# Designing a minibinder for a Cesiribacter ferredoxin subunit

An arginine on one of the target's strands offers a binder both a backbone to pair with and a long, positively charged side chain to lie against. The target is the digoxigenin ferredoxin subunit from Cesiribacter, and its partner here is a 68-residue minibinder. Every structure and every verdict on binding below comes from computation, not from experiment.

Target sequence: MLPTKKIRIFASLEEAAKAVPAGTLRKLRIGETLLCLAHTPQGFMAMADTCPHQQASLSGGVLDVRLQVVCPFHHYRYSLHTGEEASRRTAPVQTYVVESSEEGVFVHLPQKK

Starting binder: QRRYRRILSRIRPAGDDGRFLLEYAIRYRDGGREFPPDTELYVEPSRAAAERKERELDAALAALAAAA

The predicted pose of the binder on its target:
Amino acid sequence: MLPTKKIRIFASLEEAAKAVPAGTLRKLRIGETLLCLAHTPQGFMAMADTCPHQQASLSGGVLDVRLQVVCPFHHYRYSLHTGEEASRRTAPVQTYVVESSEEGVFVHLPQKK
Amino acid sequence: QRRYRRILSRIRPAGDDGRFLLEYAIRYRDGGREFPPDTELYVEPSRAAAERKERELDAALAALAAAA
């Protein structure tokens, strides 16, 4: 298991919902890490923002009802649960653990050291 | 005539560990057509760092507007 660090991105769920309305995607940069942050009916979820097909920004696409992010260029679909492309035409997109509680919203990032 | 404008820039604590969240949004308009806002989030290690990022984004927006 790779060590991770927990980064608070919102101080409360209320602030998170204001910044990322339900059903939307946002581009989120934390240091060198670029993420697509999704507000789903199951909570906040995240994946790497770069589409493996043509390097489009996944956060510029849409969230579908199956919790897939639809890439804006060629509409490749990537599961927020697994990172896998729907037809397995590409390498999977890295997913990230997002924790939500009354203490806030936290993203778990791998530690390089 | 193309227009890019900032419609949101807000910096606030991400929590109580010294990090700040910059919420930055722009809107693009081409002729009479207006597009949905493009919103980006940045977690920065201090308020000063978030303010520097805001200035960088404003400069990039100004350059983009001048090139249009």

In the starting model, the binder's third strand runs alongside target residues R26 to I30, with binder L41 and V43 supplying backbone hydrogen bonds. A binder loop meets the target between I7 and A11. The binder's second strand touches target F10 and A19, and R12 on its first strand forms a salt bridge with target E15. Each design is compared with its parent, the best design so far.

## The loop and the neighboring strands

What happens when the binder's loop takes the mutation G15A? The modelled interface deteriorates, and the parent stays. G15 only grazes target R8, yet with alanine the binder cannot be placed with confidence. The loop may need a backbone shape that glycine adopts more easily.

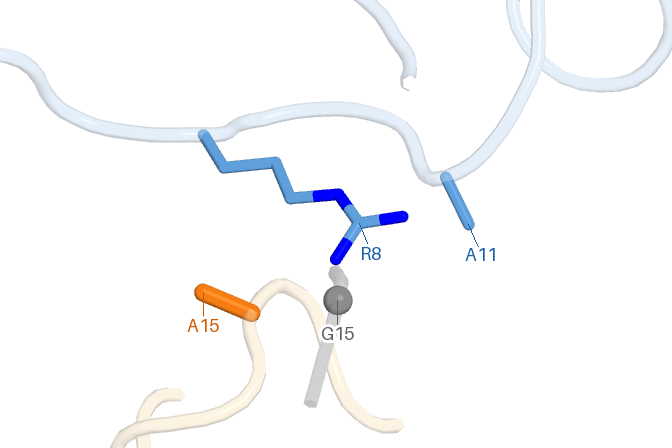
G15A near target R8 and A11, with the old residue in gray, the new one in orange and target residues in blue. These views use one predicted model apiece and draw its polar contacts as dashes; the description keeps to bonds found in a majority of the models.

How does R19K, an exchange of positive side chains in the same loop, fare? The computed result is about the same, so the binder keeps R19. Arginine rests against target I7, whereas lysine finds no lasting partner, which suggests that this contact contributes little.

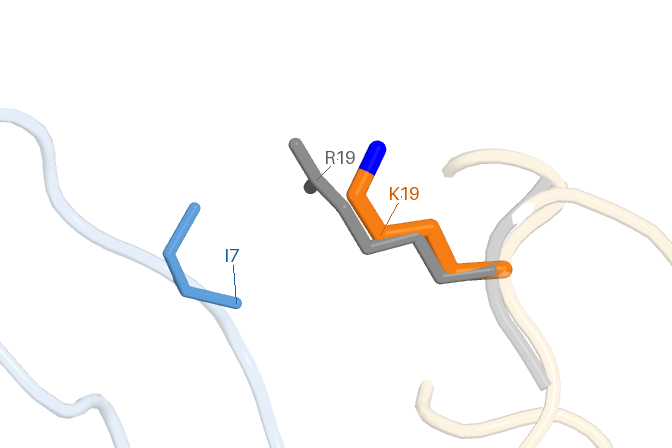
R19K beside target I7.

What does T39V do on the binder's third strand? It leaves the modelled interface essentially unchanged and is not retained. Valine has a methyl group where threonine has a hydroxyl, and both lie against target R26. Their similar shapes appear to serve equally well in this parent.

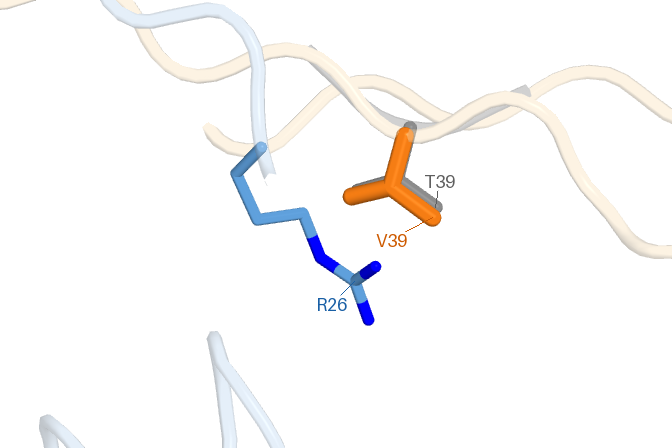
T39V with target R26.

What comes of enlarging a loop side chain with A14V? The modelled interface improves, and this design becomes the parent. Binder A14 touches target I9 and shares a backbone hydrogen bond with target A11. V14 instead hydrogen-bonds through its backbone to target R8 and nestles against both R8 and I9. The added nonpolar bulk probably covers this target strand more fully.

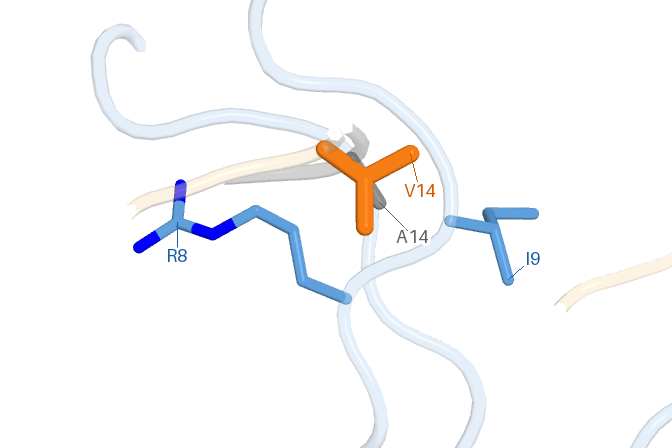
A14V alongside target R8 and I9.

What if E23G removes a side chain from the binder's second strand? The mutation is computed to be unfavorable and is dropped. E23 leans on target A19, while glycine makes no consistent contact. The cost could come from that loss, from glycine's tendency to loosen a strand, or from both.

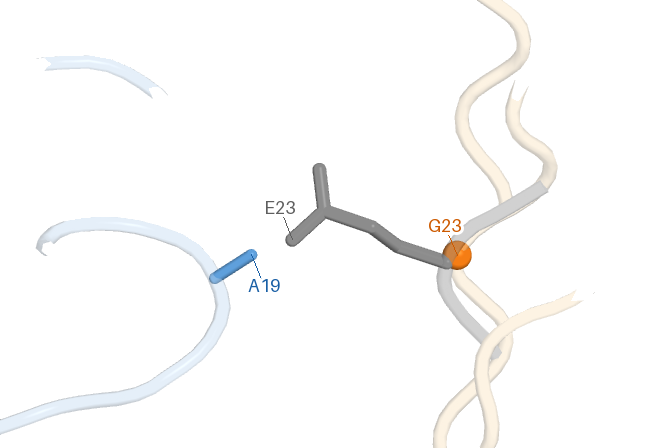
E23G near target A19.

## The paired strand and its flanks

How does the binder respond to Y42E, which puts an acid beside target R29? Its modelled interface deteriorates, so tyrosine stays. Both side chains lie against R29, but glutamate forms no salt bridge with it, and the bridge from binder E40 to target K27 disappears. A flat ring may support the arginine better than a flexible acid does.

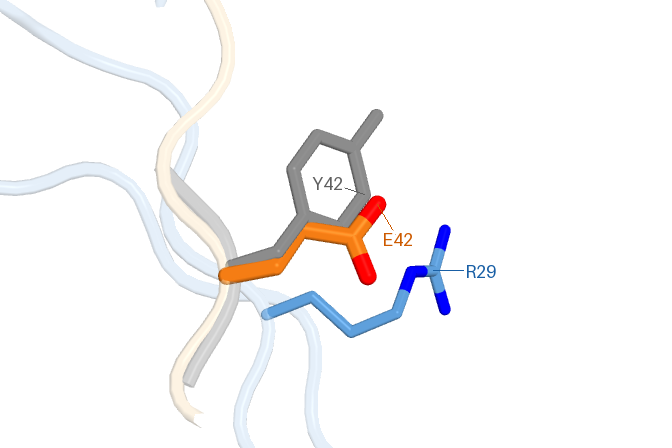
Y42E next to target R29.

And what about an acid one position along, V43D? This is computed to be strongly unfavorable, and the parent stands. Binder V43 sits against target I9 and I30 while its backbone hydrogen-bonds to that of target R29. With aspartate, no reliable arrangement of the complex emerges. Burying a charge between isoleucines is probably costly, and aspartate is also a poor strand former.

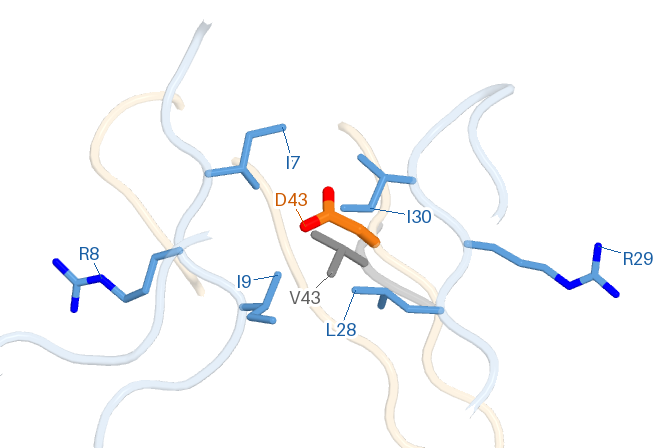
V43D among target I7, R8, I9, L28, R29 and I30.

What follows from reversing a loop charge with R19E? The modelled interface deteriorates, and R19 is kept. The binder trades its contact with target I7 for a salt bridge to target K5. Binder D17 also bridges to K5, while target R8 gains a salt bridge from binder D16 and a backbone hydrogen bond from binder G15. However, binder V14 loses its packing against target R8, and binder V43 parts from target I9. The new polar contacts apparently fail to repay the lost packing.

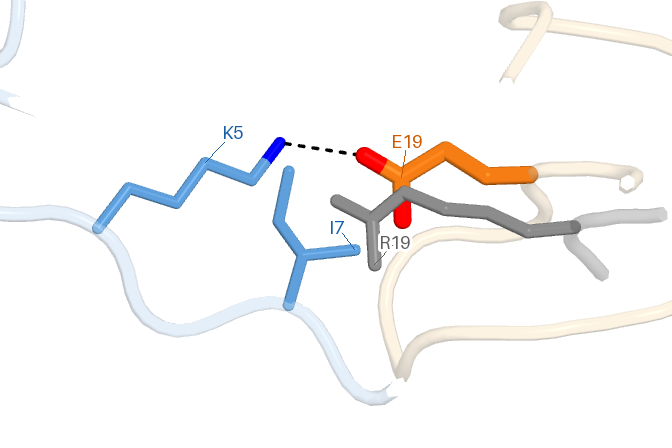
R19E with target K5 and I7.

How does a larger hydrophobic residue, L41F, fare in the middle of the paired strand? It is computed to be unfavorable and is set aside. Binder L41 contacts target R26 and L28 and pairs its backbone with target K27 and R29. Phenylalanine keeps all of this and reaches target F10, A19 and V20, but binder E23 loses target A19 and binder V43 loses target I9. The ring may wedge its neighbors away.

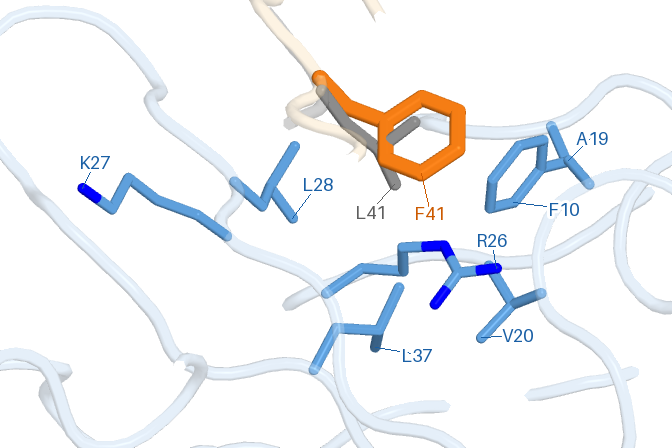
L41F amid target F10, A19, V20, R26, K27, L28 and L37.

Does R10Y, on the binder's first strand, make a difference? The modelled interface holds roughly level, and the mutation is not carried forward. In the parent, R10 forms a salt bridge with target E15, whereas tyrosine has no persistent contact. That bridge seems dispensable.

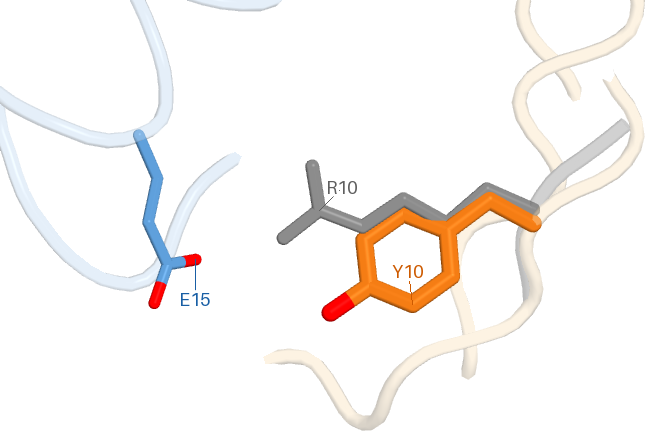
R10Y near target E15.

## Around target R26 to R29

What happens when E23D shortens the acid on the binder's second strand? The modelled interface improves, and the new parent carries both A14V and E23D. Where glutamate touches target A19, aspartate forms a salt bridge with target R26. Binder T39 gains a hydrogen bond to the same arginine, and binder E40 moves its salt bridge from target K27 to R29. The shorter acid appears to organize a polar network along the target strand.

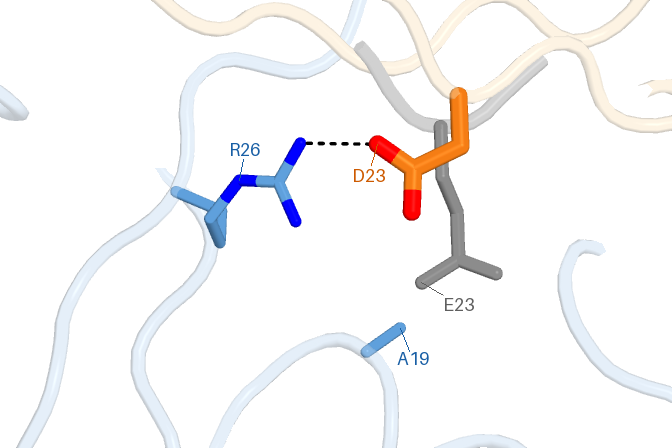
E23D with target A19 and R26.

What does the same shortening do on the third strand, as E40D? Here the modelled interface deteriorates sharply, so E40 remains. Aspartate still lies against target K27 and adds a hydrogen bond from its backbone to target R26, but its salt bridge goes to K27 instead of target R29. Glutamate's extra length is probably needed to reach R29.

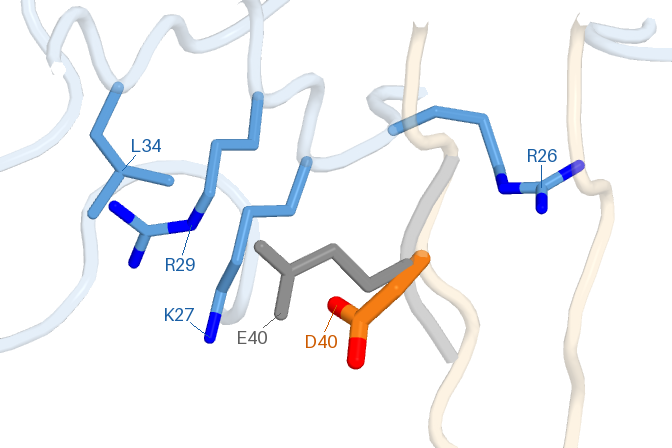
E40D among target R26, K27, R29 and L34.

How does the binder take L41I, which changes shape without changing size? The mutation is computed to be highly unfavorable, and leucine stays. Isoleucine preserves the backbone pairing and the contacts with target R26 and L28, and both it and binder V14 now touch target F10. Meanwhile, V14 loses its hydrogen bond to target R8, and binder V43 again separates from target I9. Branching nearer the backbone may shift the neighbors, although the contacts only partly explain so large an effect.

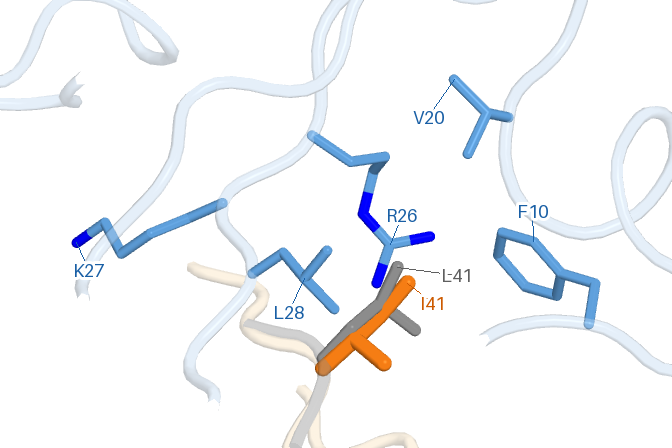
L41I surrounded by target F10, V20, R26, K27 and L28.

What does Y42E do now that the parent carries D23? The modelled interface deteriorates severely, and the mutation is again discarded. Tyrosine and glutamate both rest on target R29, so the contacts do not explain the difference. One possibility is that a further acid is unwelcome where binder E40 already pairs with that arginine.

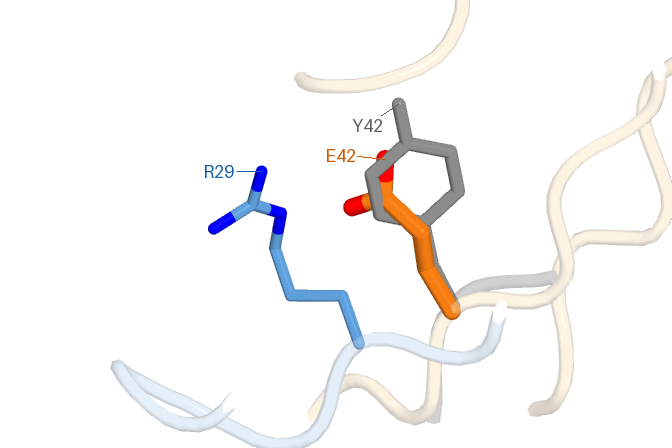
Y42E beside target R29.

What about a larger ring at this position, Y42W? Tryptophan is computed to be unfavorable, leaving the parent in place. It lies against target R29 as tyrosine does, with no change in contacts to account for the result. Its fused rings may simply fit less comfortably.

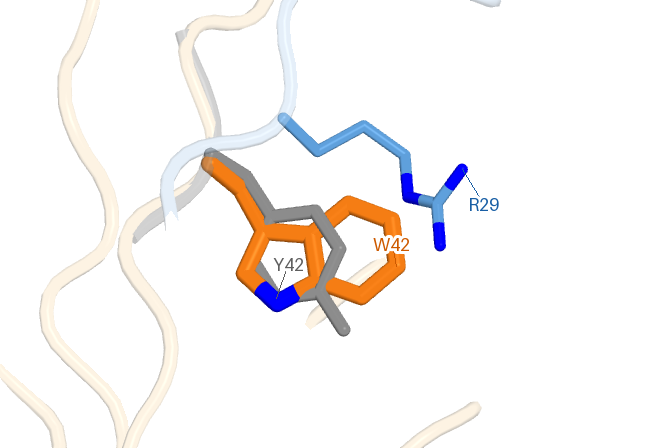
Y42W against target R29.

And if Y42F removes only the tyrosine's hydroxyl? This mutation is computed to be favorable and joins A14V and E23D in the parent. Phenylalanine maintains the contact with target R29, and binder V14 gains one with target F10. Taken together, the variants suggest that this position suits a compact, nonpolar aromatic ring.

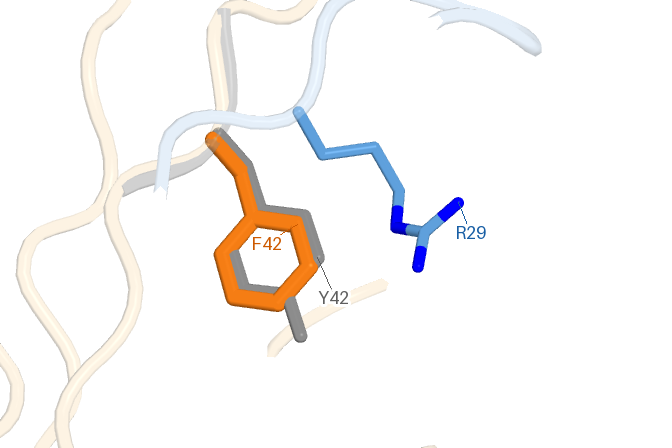
Y42F alongside target R29.

## The binder's helix

What does adding a charge to the helix with A48E do? The modelled interface is about as good as before, and A48 stays. Neither alanine nor glutamate keeps in touch with the target, which probably explains the indifference.

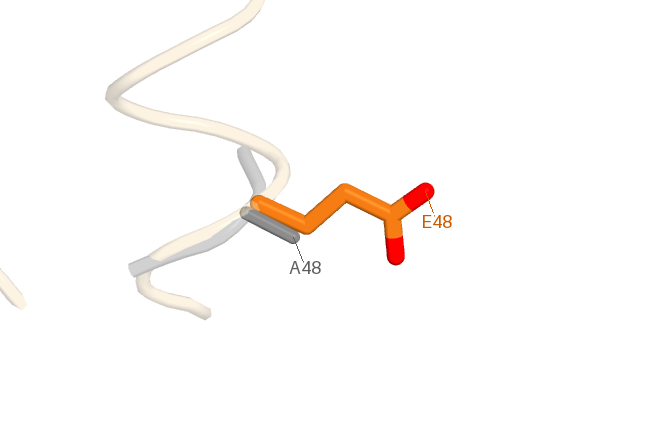
A48E, with no target residue close enough to be drawn.

How does A59E fare farther along the helix? It is computed to be roughly neutral and is not adopted. This binder position also lacks a lasting target contact with either side chain, so the new charge has no evident partner.

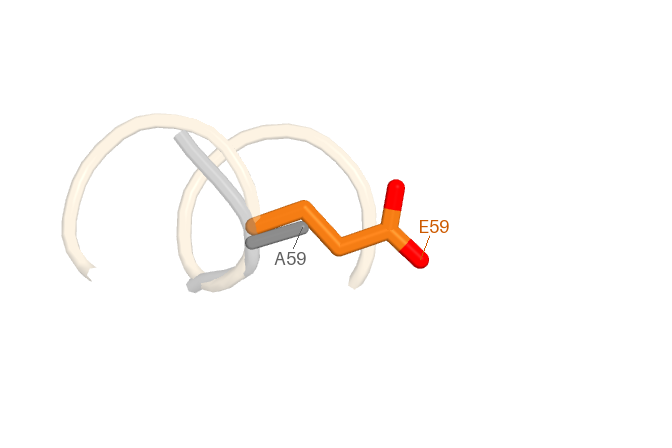
A59E, with no target residue near enough to appear.

## What the target wants from a binder

The best design overall combines A14V, E23D and Y42F. Its interface is predicted with confidence and is computed to be far more favorable than the starting one.

Final binder: QRRYRRILSRIRPVGDDGRFLLDYAIRYRDGGREFPPDTELFVEPSRAAAERKERELDAALAALAAAA

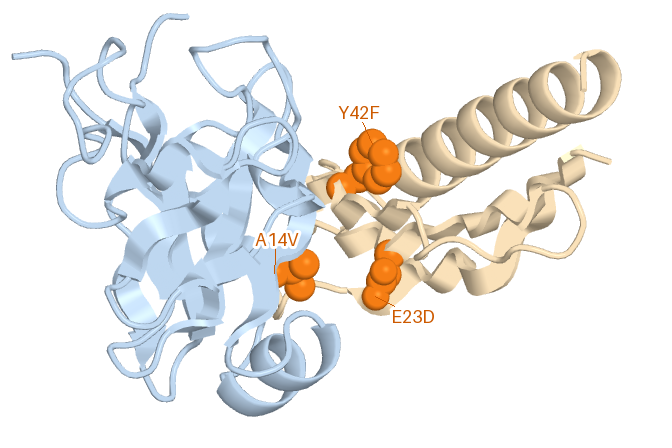
The whole final complex, with the target in pale blue, the binder in pale orange and the side chains changed by A14V, E23D and Y42F as orange spheres.

The predictions favor a binder strand that pairs its backbone with target K27 and R29 and carries closely fitting nonpolar side chains. That means leucine at binder position 41 against target R26 and L28, phenylalanine at 42 against target R29, and valine at 43 against target I9 and I30. Beside this strand, binder V14 covers target R8, I9 and F10, with glycine preferred to alanine at position 15. Binder L21 also touches target F10, though no mutation tests it.

Among polar residues, the predictions favor acids of particular lengths: aspartate at binder position 23 for target R26, and glutamate at 40 for target R29. Binder T39 adds a hydrogen bond to R26, and its neutral exchange for valine comes before that bond appears.

The models argue against acids at binder positions 19, 42 and 43, glycine at 23, a shorter acid at 40, phenylalanine or isoleucine at 41, and tryptophan at 42. Extra contacts alone are a poor guide, since the designs that gain them while separating binder V43 from target I9 are all computed to be unfavorable. The predictions favor new contacts that leave this packing intact.